# Reshaping a minibinder for a bacterial DUF86 protein

A phenylalanine juts from one helix of the target, a bacterial DUF86 domain-containing protein, with acidic side chains on one side of it and a methionine and a valine on the other. The starting design, a helical minibinder of 64 residues, lay across this site. Every structure and every effect on binding described here came from computation, not from experiment.

Target sequence: MLPEDKDAGFLWDIREASLDIIEFTSGRTFNEFESNKMVRFAVERQILVIGEAAKGISSALKVKTPGIPWGAIIAQRNILAHEYGEILVERVWRVAKDNIPELLKQIEPFIPDMPE

Starting binder: SEETERKKRDTRILLEAYVRDGSRAAARQALELTSRDPDLWQDFIKQLIEARRERRAFLRAAGQ

Each mutant was made from the baseline, the best design up to that point, and compared with it. Substitutions always refer to the binder.

## 1. R24->E/R60->Y

This pair scored far below the starting design, and no reliable complex was predicted. Binder R24, on helix 2, had formed salt bridges with target E16 and D20, while R60, on helix 3, had hydrogen-bonded to the backbone of target E116. A glutamate facing two carboxylates was the likelier problem, although the tyrosine may have contributed.

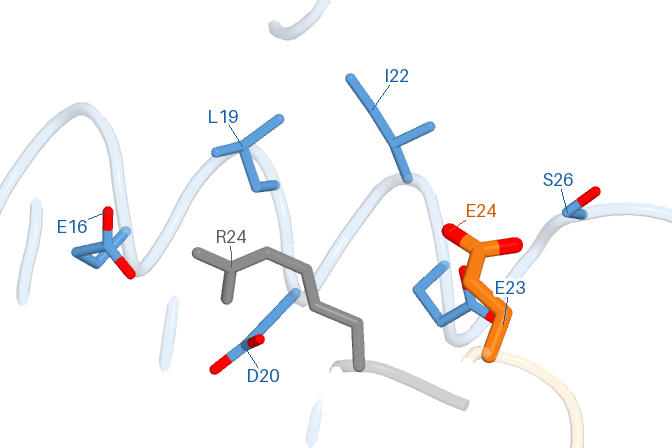
R24->E overlaid on the baseline pose near target E16, D20 and E23, with the old side chain gray, the new one orange and target residues blue. In every panel, a dashed line is a polar contact in that particular model; only those that persist from model to model count as bonds in the text.

## 2. E32->D

E32->D was predicted to boost binding and became the baseline. The shorter acid on helix 2 kept its salt bridge with target R28. Elsewhere, binder W41 gained contacts with target M38 and A42, and binder R55 met target W12. Trimming one methylene may have let the helices settle differently, since the local contact alone did not explain the gain.

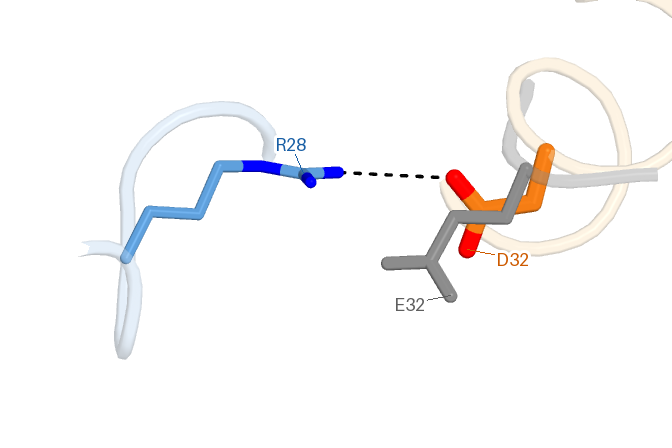
E32->D beside target R28.

## 3. R52->Y

With R52->Y, the score fell far below the baseline and the model found no dependable pose. From helix 3, the arginine had bridged to target D20, hydrogen-bonded to W12 and Q46, and lain against E16 and A17. A rigid, bulky ring probably fitted poorly where a flexible chain had threaded.

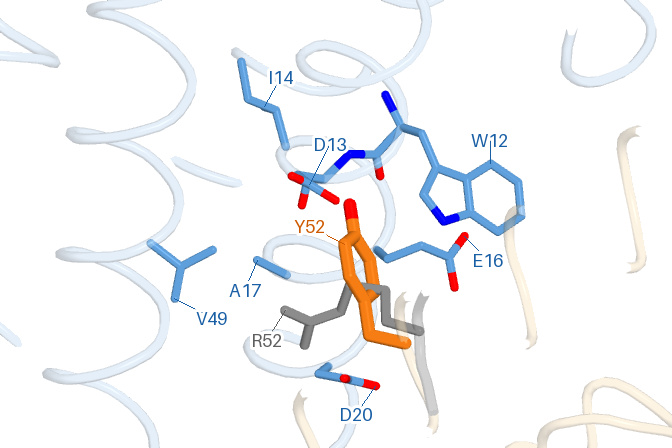
R52->Y overlaid on the baseline pose near target W12, E16, A17 and D20.

## 4. I45->V/I49->D

The mutant I45->V/I49->D scored above the baseline and replaced it. On helix 3, I49 had only grazed target R45 and V49, whereas the aspartate formed a salt bridge with R45. The smaller valine kept touching target R45 and traded A42 for F41. Giving the arginine a charged partner was a plausible source of the gain, but neither substitution was tested alone.

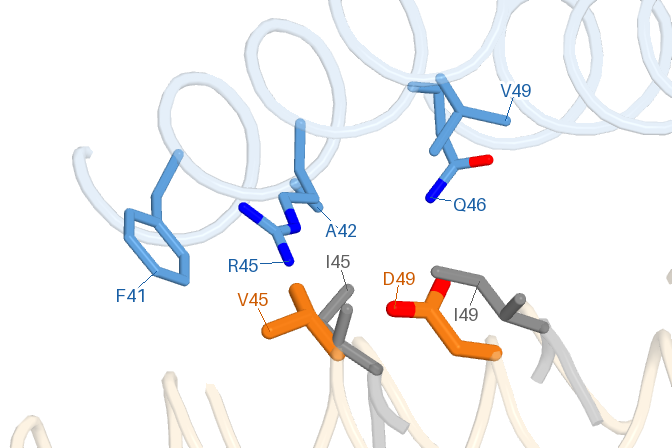
I45->V/I49->D with target F41, A42 and R45.

## 5. V45->F

V45->F scored about level with the baseline, so the valine stayed. The ring added target M38 and A42 to the existing contacts with F41 and R45, but binder Q42 lost target F41 and binder F44 lost target F24. Packing gained in one place was apparently offset in another.

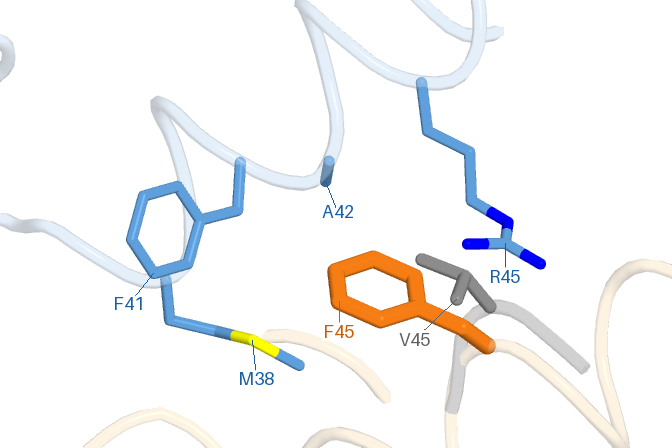
V45->F among target M38, F41, A42 and R45.

## 6. L33->I/S35->A/R52->I

Together, these substitutions were predicted to boost binding, and all three were carried forward. The binder shifted its pose. I52 gave up the arginine's salt bridge with target D20 and rested against R45 and Q46, while binder Y18 moved its hydrogen bond from target E16 to D20. On helix 2, position 35 exchanged packing against target M38 for a backbone hydrogen bond with N36, and position 33 had no lasting target contact either way.

Position 52 thus did not need a charge in this setting, though the gain could not be assigned to any one substitution.

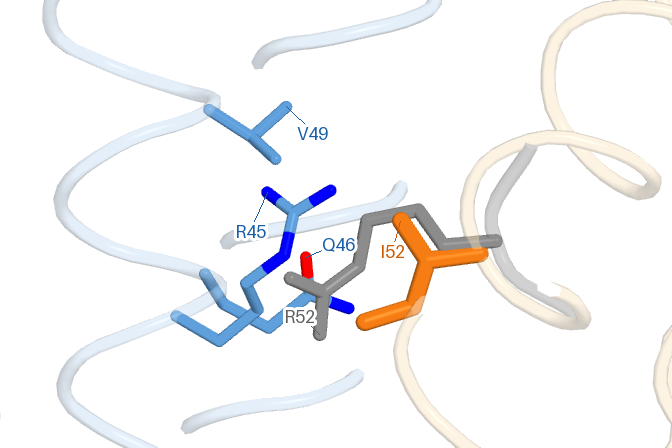
R52->I near target R45, Q46 and V49, with the old binder overlaid on the new pose.

## 7. L31->F/R55->K

Predicted binding diminished sharply with L31->F/R55->K, and the mutant had no convincing pose. Binder L31, on helix 2, had nestled among target F24, M38, V39 and A42, and R55, on helix 3, had paired with target E16. Lysine preserved the charge, which cast more suspicion on the enlarged side chain in the hydrophobic patch.

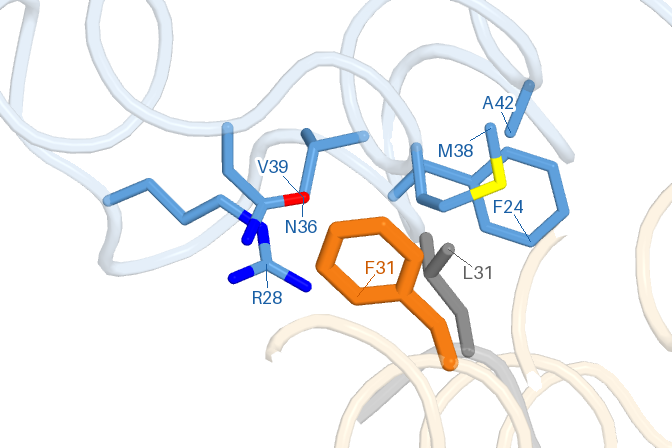
L31->F overlaid on the baseline pose near target F24, M38, V39 and A42.

## 8. A27->K/V45->F/D49->S

This triple mutant scored far below the baseline. Binder A27 had sat against target F24; the lysine reached to E16 and D20 instead, the pose moved, and binder Y18 lost D20. S49 offered target R45 a hydrogen bond in place of a salt bridge, while F45 widened its packing to target A42 and R45. Because V45->F had been neutral on an earlier baseline, the other two substitutions were the likelier causes. New salt bridges did not guarantee a better interface.

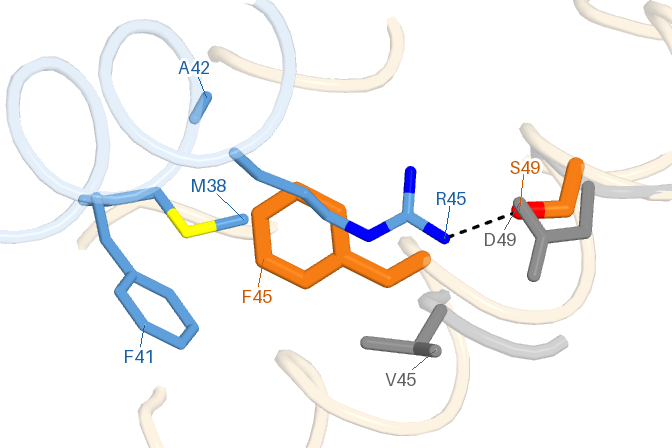
V45->F/D49->S near target M38, F41, A42 and R45, with the old binder overlaid on the new pose.

## 9. W41->E/R56->Y

W41->E/R56->Y was predicted to diminish binding greatly. Both positions lay on helix 3. The tryptophan had covered target K37 and M38, but the glutamate only brushed N36 and M38. R56 had formed a salt bridge with target D13, whereas the tyrosine lay against target L48 in an altered pose. Losing both a hydrophobic contact and a charge pair may have unseated the helix.

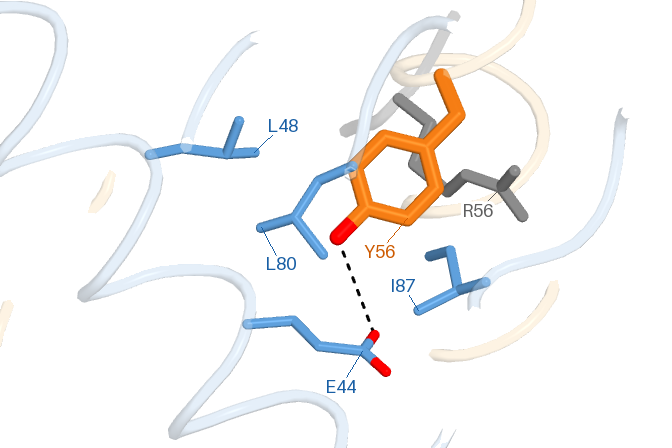
R56->Y near target E44, L48, L80 and I87, with the old binder overlaid on the new pose.

## 10. Y18->I/L31->Q/D49->E

These substitutions scored far below the baseline and left the pose uncertain. Isoleucine could not supply the hydrogen bond that Y18, on helix 1, had made to target D20. Glutamine put a polar amide where leucine had met the hydrophobic patch around target F24, and glutamate lengthened the acid paired with target R45. Any of the three could have contributed.

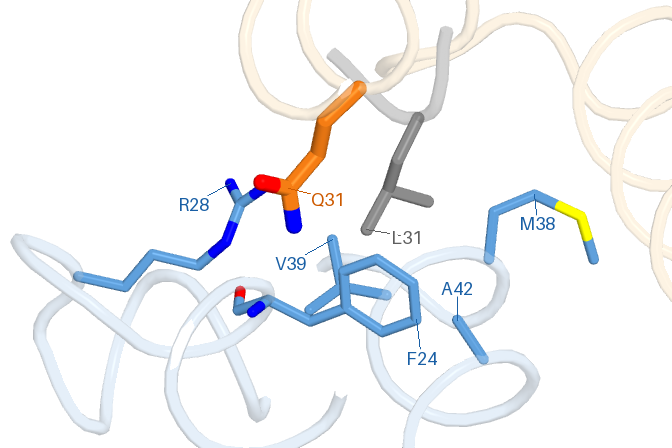
L31->Q overlaid on the baseline pose near target F24, M38, V39 and A42.

## 11. R28->E

On its own, R28->E sent the score far below the baseline, with no trustworthy complex. Binder R28, on helix 2, lay close to the target's own R28, so reversing its charge might have looked helpful. However, it had also hydrogen-bonded to the backbone of target E23 and S26. Glutamate cannot donate to backbone carbonyls and would have approached the acidic E23, which probably outweighed any relief of repulsion.

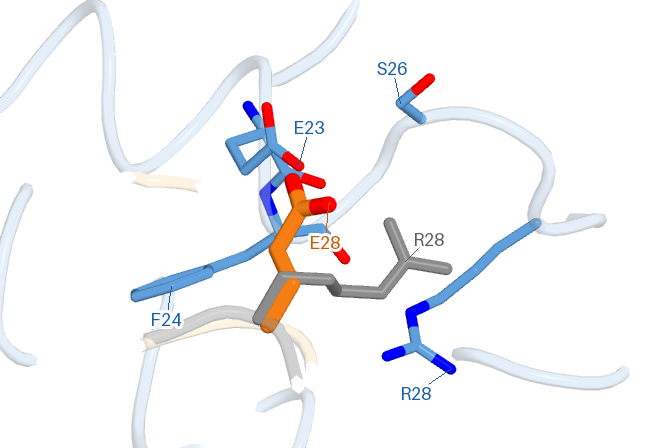
R28->E overlaid on the baseline pose near target E23, F24, S26 and R28.

## 12. Y18->K/R60->T

A large drop in predicted binding followed Y18->K/R60->T, and the binder could not be placed reliably. Y18 had both packed against target D20 and hydrogen-bonded to it; lysine offered a complementary charge but no ring. Threonine was probably too short to replace R60, which in this baseline reached the backbone of target G9 and bridged to D13. The two effects could not be separated.

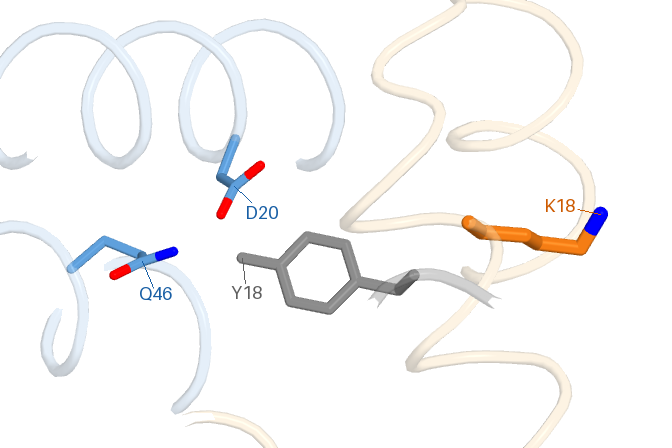
Y18->K overlaid on the baseline pose near target D20 and Q46.

## 13. R53->Y/R60->H

R53->Y/R60->H left predicted binding essentially unchanged and was not kept. Binder R53, on helix 3, had sat near the like-charged target R45, while the tyrosine made no persistent contact. H60 retained the hydrogen bond to the backbone of target G9 and formed another with D13. This suggested that a suitable hydrogen-bond donor could stand in for the salt bridge.

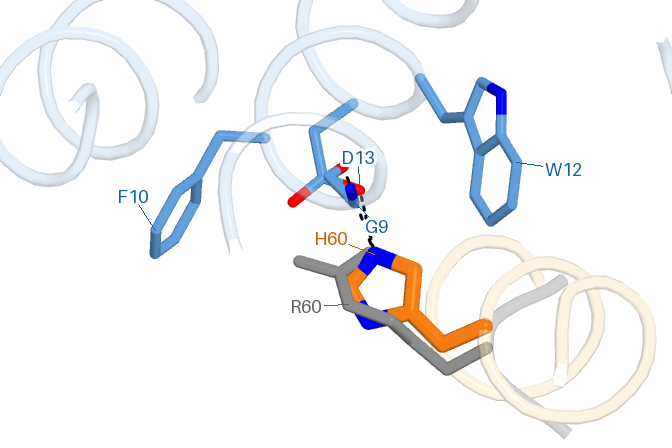
R60->H beside target G9, W12 and D13.

## 14. R24->K/D32->E

The mutant R24->K/D32->E scored far below the baseline, although both charges were conserved. K24 still bridged to target E16 and D20, but lost the arginine's hydrogen bond to the E16 backbone and its packing against L19. E32 still paired with target R28, yet it undid the favorable substitution of mutant 2. Side-chain length and shape appeared to matter beyond charge, at one position or both.

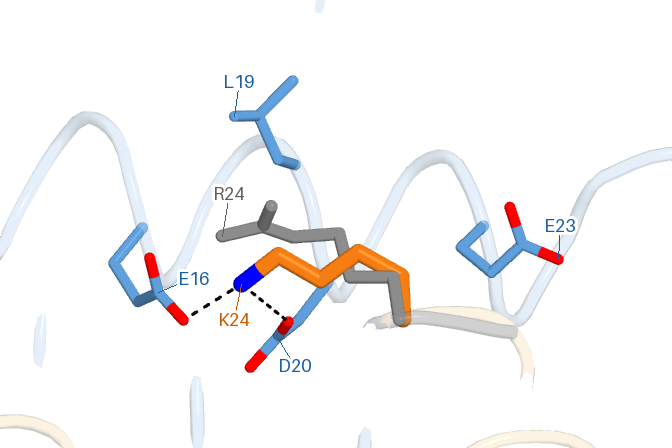
R24->K with target E16, L19, D20 and E23.

## 15. R53->K/A62->V

Neither a boost nor a loss was predicted for R53->K/A62->V, and the baseline stood. K53 no longer sat close to target R45, and V62, at the end of helix 3, lost the alanine's faint contact with target P115. Neither new residue engaged the target steadily, consistent with both positions being peripheral.

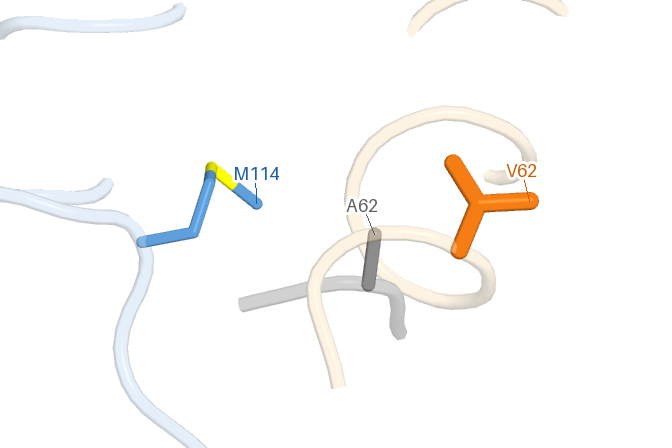
A62->V near target M114.

## 16. L31->F/I52->L

This mutant scored far below the baseline. F31 touched the same four target residues as the leucine had, while L52 left target Q46 for F24 and A42, keeping R45. Binder A35 lost its hydrogen bond to target N36, and binder R60 lost G9. Two changes of shape around the same hydrophobic patch may have loosened these outlying contacts.

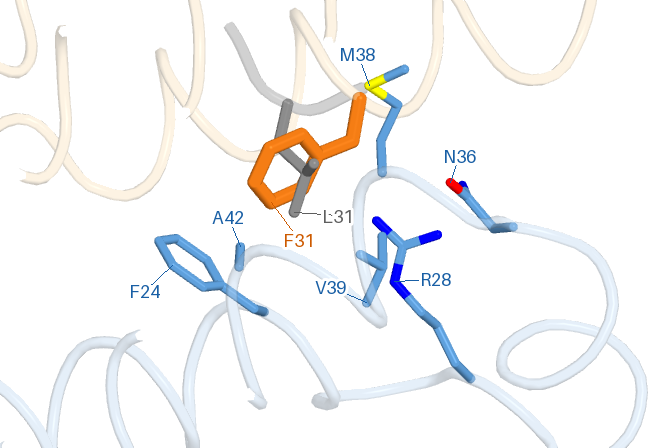
L31->F among target F24, M38, V39 and A42.

## 17. L31->I/R60->E

L31->I/R60->E was predicted to diminish binding, though less severely than the previous mutant. Isoleucine preserved all of the leucine's packing partners, whereas E60 let go of target G9 and D13. Repulsion from the aspartate was a reasonable explanation, but a cost from the branched isoleucine could not be excluded.

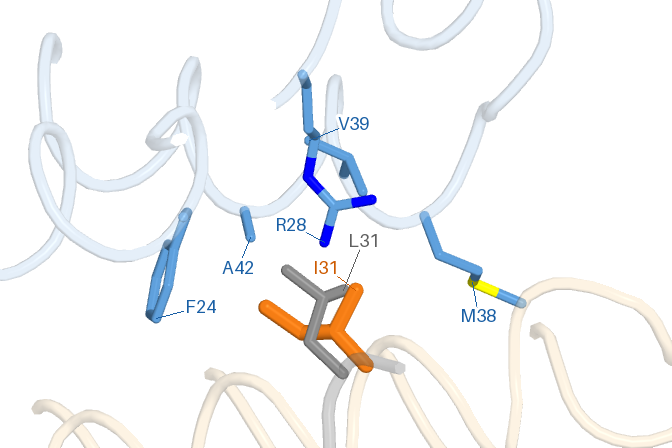
L31->I among target F24, M38, V39 and A42.

## 18. L31->F/R56->H

With L31->F/R56->H, the score dropped far below the baseline and no credible pose emerged. The shorter, mostly neutral histidine was a poor candidate to sustain R56's salt bridge with target D13. All three mutants carrying F31 had now fared badly, which pointed to crowding beside target F24, although each also carried a second substitution.

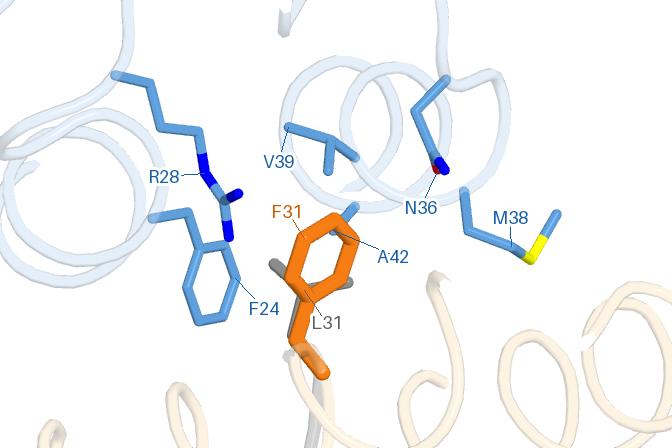
L31->F overlaid on the baseline pose near target F24, M38, V39 and A42.

## 19. W41->L

W41->L scored below the baseline. Leucine still touched target M38 but no longer reached K37, and the neighboring binder residues A35 and V45 lost their contacts with target N36 and M38, respectively. The broad indole seemed to cover this edge of the site better than a smaller hydrophobic group could.

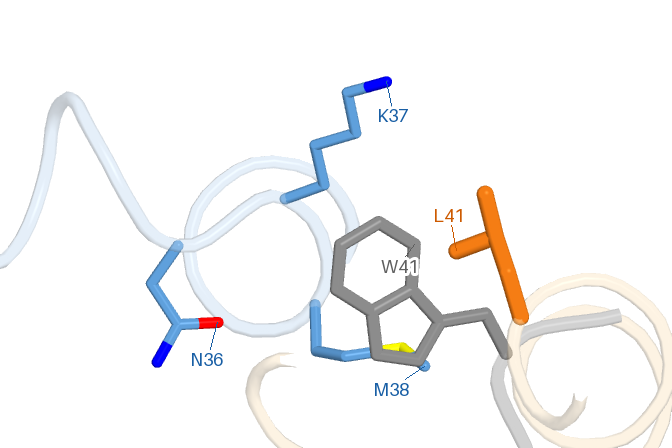
W41->L beside target N36, K37 and M38.

## What the predictions favored

The best design was mutant 6, which combined E32->D/L33->I/S35->A/I45->V/I49->D/R52->I. It scored far above the starting design, and its interface was predicted with confidence.

Final binder: SEETERKKRDTRILLEAYVRDGSRAAARQALDITARDPDLWQDFVKQLDEAIRERRAFLRAAGQ

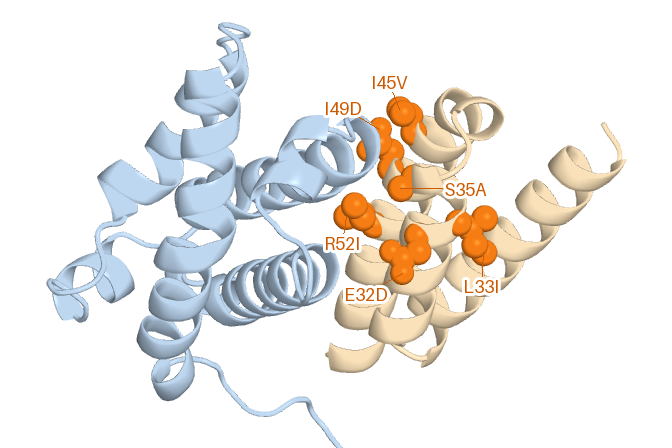
The final complex, with the target pale blue, the binder pale orange and the side chains that differ from the start as orange spheres.

At the center of the site, the predictions favored closely fitted hydrophobic side chains on the binder: leucine at 31 against target F24, M38, V39 and A42, a small alanine at 27 against F24, and tryptophan at 41 over K37 and M38. Isoleucine at 52 suited the surface formed by target R45 and Q46, and position 45 accepted valine or phenylalanine when varied alone.

Around that core, they favored complementary polar groups. Binder R24 and Y18 engaged target D20, R24 and R55 paired with E16, and R56 and R60 met D13, with histidine a tolerated alternative at 60. Binder R28 held the backbone of target E23 and S26, while aspartates at 32 and 49 paired with target R28 and R45. Binder positions 53 and 62 appeared permissive.

The clearest things to avoid, each shown by a single substitution, were glutamate at binder position 28, tyrosine at 52 and leucine in place of W41. Combined mutants also argued, less directly, against acids at 24 or 60, a bulky or polar residue at 31, lysine at 27, and replacing Y18 or R56.